Student: What is the target, and where does the binder sit on it?

Tutor: It is a formyltransferase family protein from Actinomycetes. The site includes an exposed strand, a neighbouring helix and a stretch of loop and helix beyond the strand.

Student: Here is the target sequence: MRIVFLGYGEIGATVLGPLAERHEVTMVVTHEPAYAGLREQHVVTLAEKLGLPFRFARRADEPQVLPVLREAAPEVLVSANWRTRLPESVLNIPTRYPVNVHDALLPAYAGFGSVNWSIRNGESRIGR

And here is the starting design, a 63-residue minibinder: MDLRERVREILREVAEDDELADILAEIVLNPLKSADDLGEDPDFRFWVDSNGVIHIQIIYRRP

In silico complex, binder last:
């Protein structure tokens, strides 16, 4: 599948790597390494290593970025640890699925290893 | 059944097609491959919002 990837930091790179091995990543968008003082280079470093096309942006709907995302013609858009809001103009670009990946850290105590599934607003299956 | 198999079974049951199930599995199973750094299996939360956006939350703790 053709994938457009938006992401940042270590979590972003952790998601990008496996996707790029099995799918065609047509564009990577990431924040500048110094974004908001975070100084993270994980995504850009991986994109360079894998020879993937990439752009820097603060917002994915910037005039110099949005046309590039559309031209990339993604079937799937994957956002992983992306630090700014994704408006409908971006979320509507993929022809099949917009996917957003969140990370969370929990306190070090018991209760892990579960899977929770919920459907909101009347959806009965993913992808409808 | 281990966590990886549970995740795959849920994705096969809820995803509209196998291509979506494969993409979602690739996104979530990579953290499981790194489990040595975490010490315990992560939790996962999945939902679809009102705009049709598929959300995946990976919940893990650091040592």
């Amino acid at each position: 599948m053709r994938i457009v990837f938006l992401g940042y930091g270590e979590i972003g790179a952790t998601v990008l790597g496996p996707l790029a091995e099995r799918h065609e990543v047509t564009m990577v968008v990431t924040h500048e390494p110094a974004y908001a003082g975070l100084r993270e280079q994980h995504v850009v470093t991986l994109a360079e290593k894998l020879g993937l096309p990439f752009r820097f942006a603060r917002r994915a709907d910037e005039p110099q970025v949005l046309p590039v995302l559309r031209e990339a013609a993604p079937e799937v858009l994957v956002s992983a640890n992306w630090r700014t809001r994704l408006p409908e103009s971006v979320l509507n670009i993929p022809t099949r699925y917009p996917v957003n990946v969140h990370d969370a850290l929990l306190p070090a105590y018991a209760g892990f290893g579960s899977v929770n599934w919920s459907i909101r607003n009347g959806e009965s299956r993913i992808g409808r | 059944m281990d966590l990886r198999e549970r995740v795959r079974e849920i994705l096969r049951e809820v995803a509209e097609d196998d291509e979506l199930a494969d993409i979602l599995a690739e996104i979530v199973l990579n953290p499981l491959k790194s489990a040595d750094d975490l010490g315990e299996d992560p939790d996962f939360r999945f939902w679809v919002d009102s705009n049709g956006v598929i959300h995946i939350q990976i919940i893990y703790r650091r040592p």

How do they fit together?

Tutor: The binder's second strand pairs with the target's backbone from P98 to L106. Its second helix lies against target T14 to H23, and its first helix and first strand meet the region around target F112 to R120. All structures and binding outcomes here are computed, and none is measured.

Student: What does R6→A + I56→V do to the binder?

Tutor: Predicted binding is unchanged, so the start remains the running best. Binder position 6, in the first helix, loses its hydrogen bond to target G113. In the second strand, V56 keeps the backbone bonds to target N100 and H102 and touches V101 instead of V99.

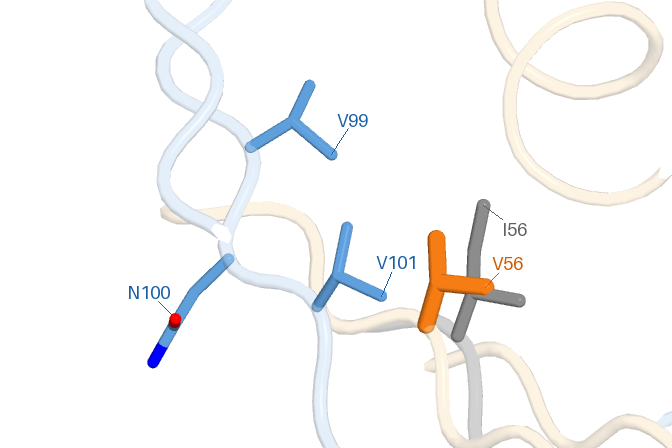
I56→V with target V99, N100 and V101, showing the old side chain in gray, the new in orange and target residues in blue. Only one of the repeated predictions is pictured each time, with dashes for its possible hydrogen bonds; a bond that most other predictions lack is treated as absent in the text.

Student: And L20→M, in the second helix?

Tutor: This mutant ranks about level and is not kept. The pose shifts, and methionine holds on to target Y97 but not I126. Either hydrophobic side chain seems adequate.

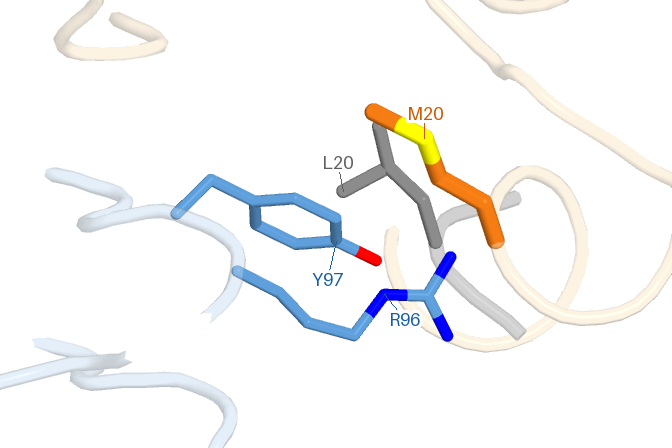
L20→M near target R96 and Y97, with the old binder laid onto the new pose.

Student: What about I23→M + P31→L, in the same helix?

Tutor: Predicted binding is improved, making this the running best. Binder M23 keeps isoleucine's contacts with target M1, H23 and V76 and also reaches L19. Binder L31 meets target T14 and V15, where proline had no steady contact. Both plausibly add hydrophobic burial, but they arrive together and the pose shifts, so neither gets sole credit.

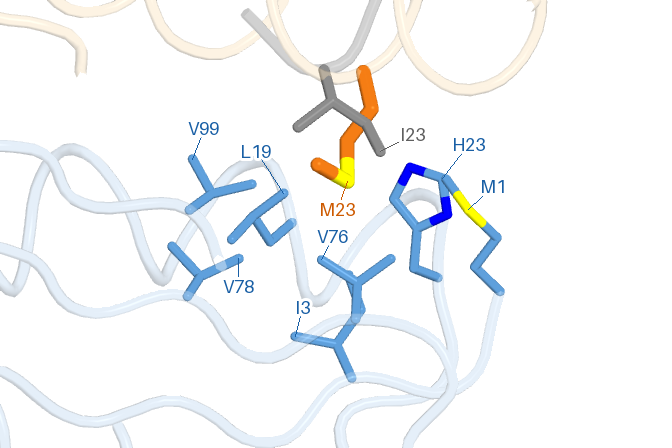
I23→M among target M1, L19, H23 and V76.

Student: Next is W47→H, in the first strand.

Tutor: The ranking holds steady, and tryptophan stays. It rests against target H102, whereas histidine leans on F112, perhaps an even exchange.

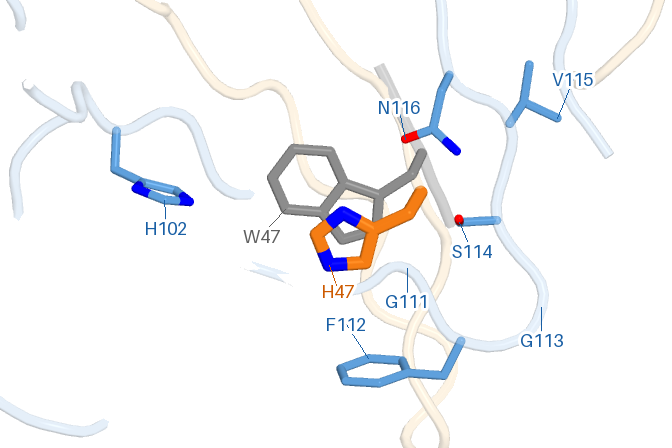
W47→H with target H102 and F112.

Student: How does D41→M fare, in the loop before that strand?

Tutor: Predicted binding is unchanged, and the substitution is dropped. Aspartate's salt bridge to target R120 gives way to a glancing contact with G113, so that bridge appears dispensable.

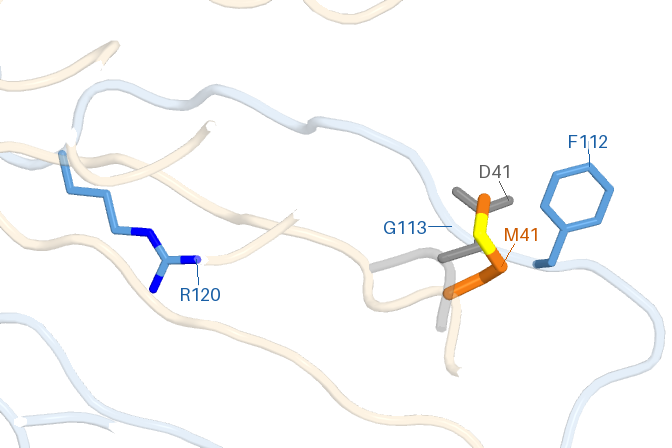
D41→M with target F112, G113 and R120.

Student: And P42→D + W47→Q?

Tutor: That mutant ranks lower. The binder's loop proline grazed target R120 and its tryptophan lay against H102, while neither replacement finds a steady partner. Histidine was tolerated at 47, but that doesn't tell us which substitution hurts here.

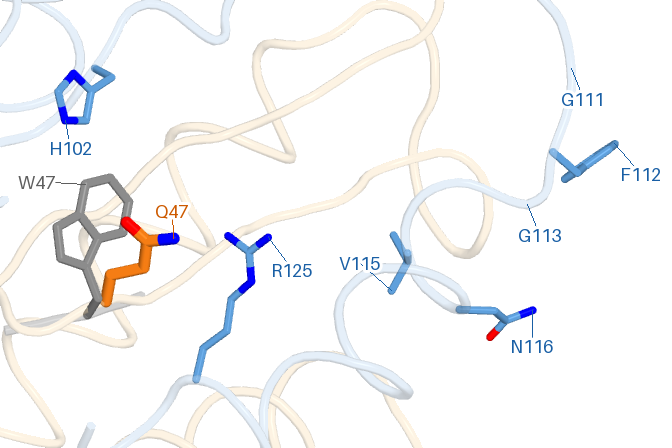
W47→Q with target H102, F112 and V115.

Student: What happens with R61→W, late in the second strand?

Tutor: It ranks higher and becomes the running best. Arginine sat close to target R120, positive against positive, whereas tryptophan lies against target L106. Replacing repulsion with hydrophobic contact is the likely benefit.

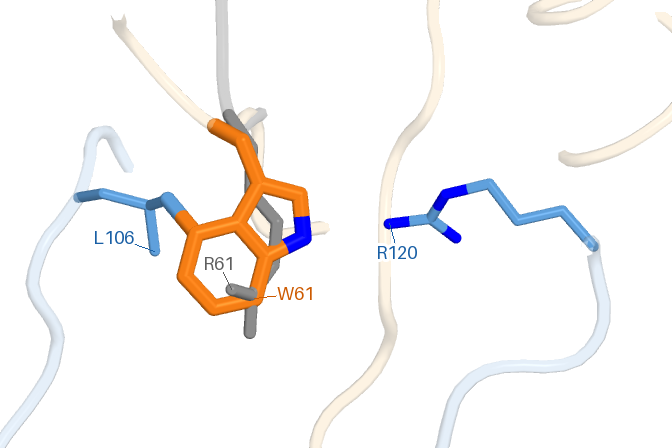
R61→W with target L106 and R120, the old binder laid onto the new pose.

Student: And next door, Y60→I?

Tutor: Predicted binding is reduced. Tyrosine contacts target D103, and its backbone bonds to A104 and L106. Isoleucine keeps none of this, which suggests that the side chain helps seat this end of the strand.

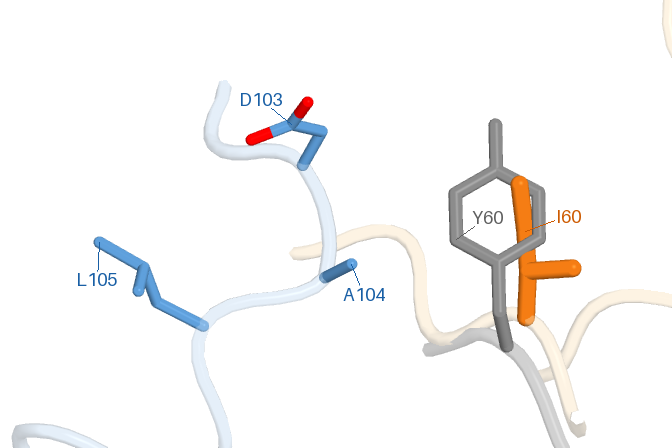
Y60→I with target D103, A104 and L105.

Student: What does D41→E do?

Tutor: It makes no real difference to the ranking and is left behind. Glutamate keeps the charge but loses the salt bridge to target R120. As with methionine, that loss seems to cost little.

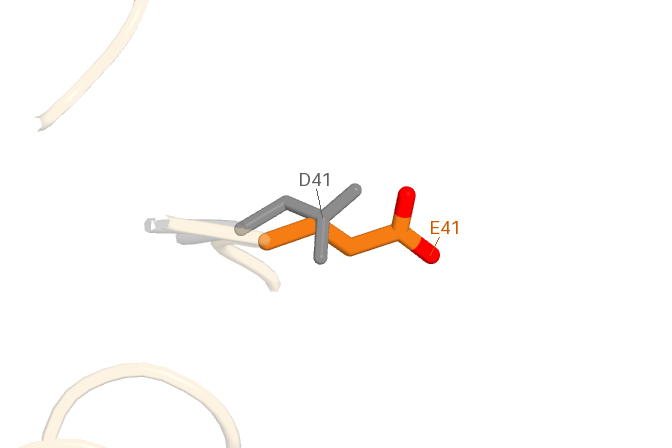
D41→E, with the old binder laid onto the new pose and no target residue close enough to draw.

Student: How about I54→L + I56→K, both in the second strand?

Tutor: Predicted binding is greatly reduced, and the mutant cannot be placed reliably on the target. The isoleucines covered target Y97, V99 and V101 while their backbones paired with P98, N100 and H102. Lysine may force a charge into that hydrophobic face, and leucine favors strands less than isoleucine, but their effects cannot be separated.

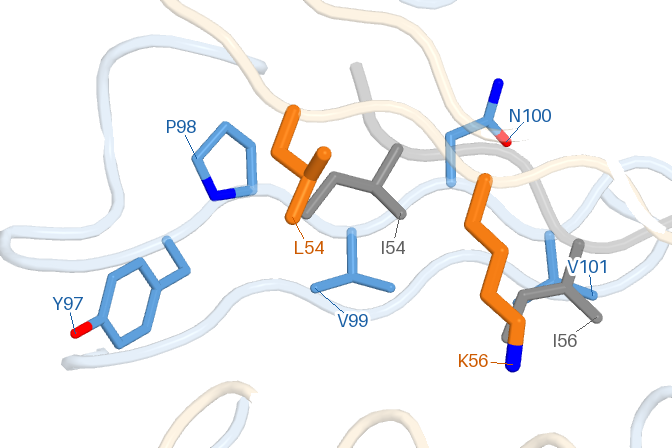
I54→L + I56→K along target Y97 to V101.

Student: And E26→G, in the second helix?

Tutor: The mutant ranks higher and takes over as the running best. Glutamate formed a salt bridge with target R22, and glycine merely brushes P18. However, binder D22 now pairs with target R22, and binder N30 hydrogen-bonds to the backbone of target T14. Removing the side chain may let the helix settle more snugly.

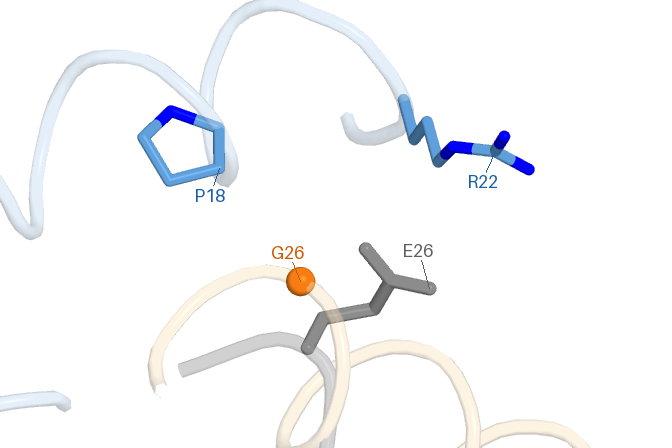
E26→G with target P18 and R22.

Student: What about L38→N, at the end of that helix?

Tutor: Predicted binding is improved, and this is the new running best. Leucine had no steady contact and asparagine only skims target E10, which explains little. The gain may be indirect, since in the first helix binder R4 now leans on target R22, and binder R6 meets target G122 and bonds to the backbone of I119.

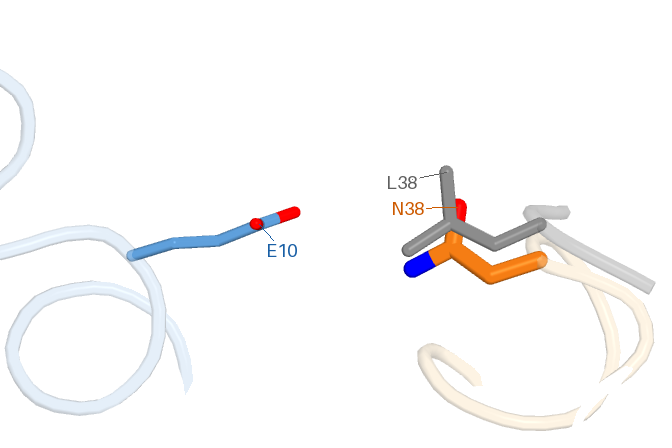
L38→N beside target E10.

Student: And F44→L, in the first strand?

Tutor: It ranks lower. Phenylalanine only grazed target V115, and leucine does reach W117, but those new contacts of binder R4 and R6 vanish. The ring may help position the binder's own elements.

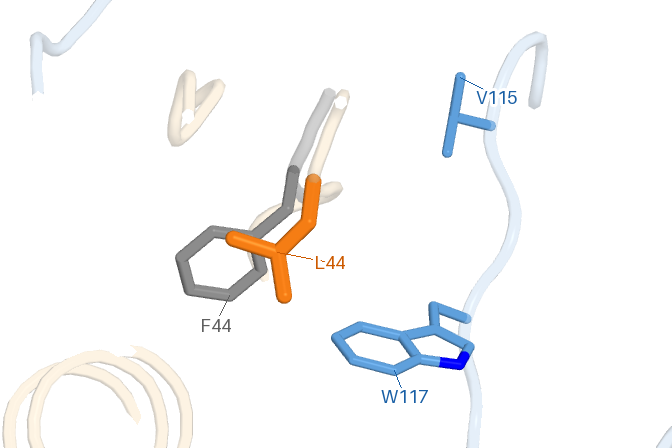
F44→L with target V115 and W117.

Student: What comes of E16→V, in the loop between the helices?

Tutor: Predicted binding is unchanged, so glutamate stays. Valine makes fuller contact with target Y97, while binder D43 loses touch with target V115, with no net benefit.

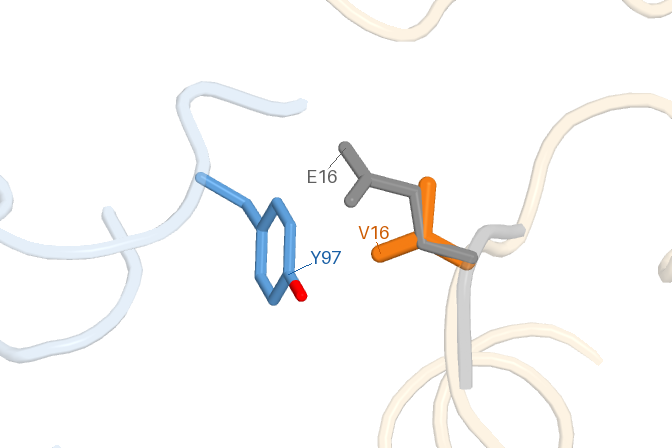
E16→V beside target Y97.

Student: And R4→K, in the first helix?

Tutor: Here predicted binding is reduced. Both side chains put a positive charge near target R22, but only arginine lies against it, perhaps because flat guanidinium groups can stack. Binder D22 also loses its salt bridge to that residue.

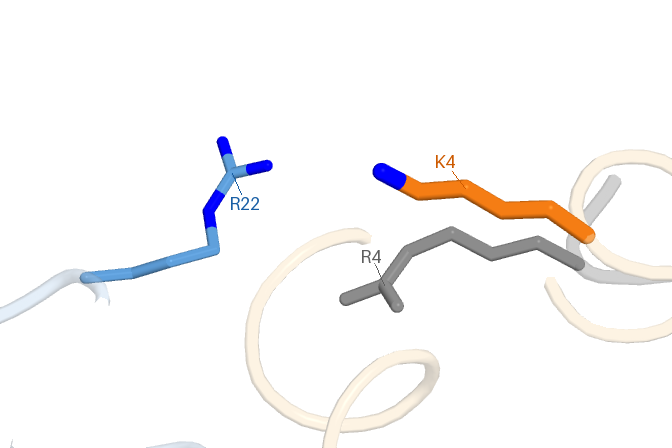
R4→K beside target R22.

Student: How does the loop substitution P42→K fare?

Tutor: It ranks far lower. Proline's backbone hydrogen-bonded to target N116, while lysine has no steady contact. The pose shifts, and the binder's first helix loses contacts with target I119 and R22. Proline's rigidity probably shapes this loop, which would also fit the earlier decline in the mutant carrying aspartate here.

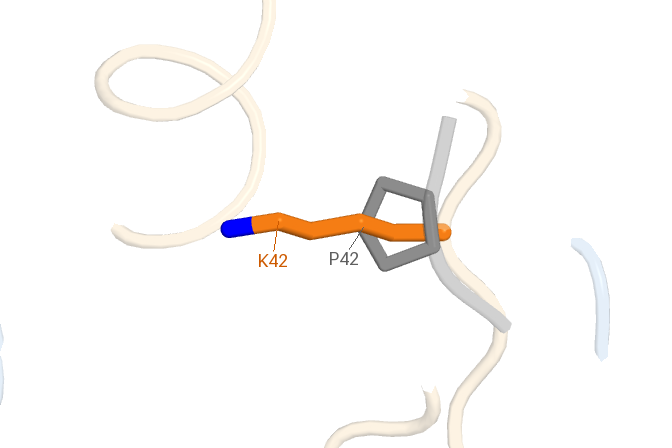
P42→K, with the old binder laid onto the new pose and no target residue close enough to draw.

Student: And M23→H, in the second helix?

Tutor: Predicted binding is sharply reduced. Histidine gains a hydrogen bond to the target's own H23 and still touches M1 and L19, but it loses methionine's contacts with target I3 and V76. A rigid, polar ring seems ill suited to this largely hydrophobic pocket.

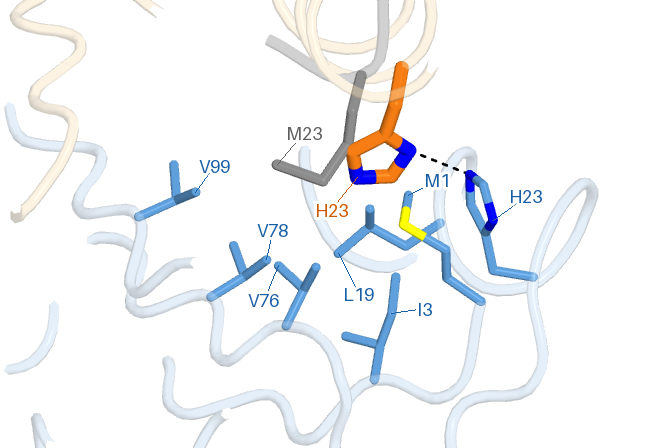
M23→H among target M1, I3, L19, H23 and V76.

Student: Which design is best overall?

Tutor: The one carrying I23→M + E26→G + P31→L + L38→N + R61→W. It ranks far higher than the start, and its predicted interface is confident.

Its sequence is: MDLRERVREILREVAEDDELADMLAGIVLNLLKSADDNGEDPDFRFWVDSNGVIHIQIIYWRP

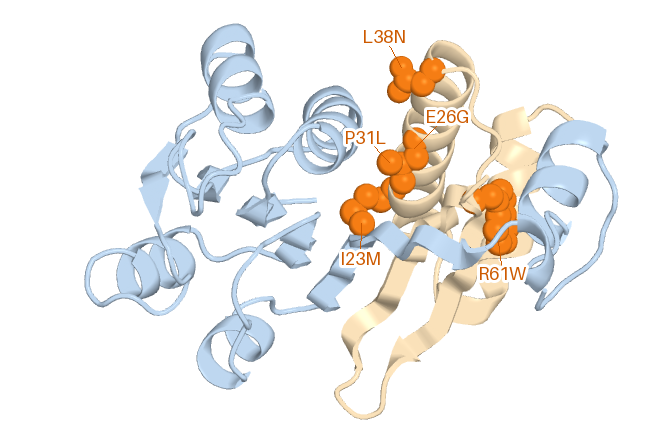
The whole final complex, with the target pale blue, the binder pale orange and side chains that differ from the start as orange spheres.

Student: So what does this target want from a binder?

Tutor: The predictions favor a strand paired along target P98 to L106, with branched hydrophobic residues at binder 54 and 56, tyrosine at 60 and tryptophan at 61. They also favor a helix that puts methionine at 23 into the pocket of target I3, L19 and V76, with glycine at 26 and possibly leucine at 31. Binder R4, N38, P42 and F44 seem to support the fit, while 16, 20 and 41 tolerate the substitutions tried.

They weigh against a polar ring at binder 23, replacing the proline at 42, a positive charge at 61 near target R120 and, less certainly, lysine at 56 in the strand's hydrophobic face.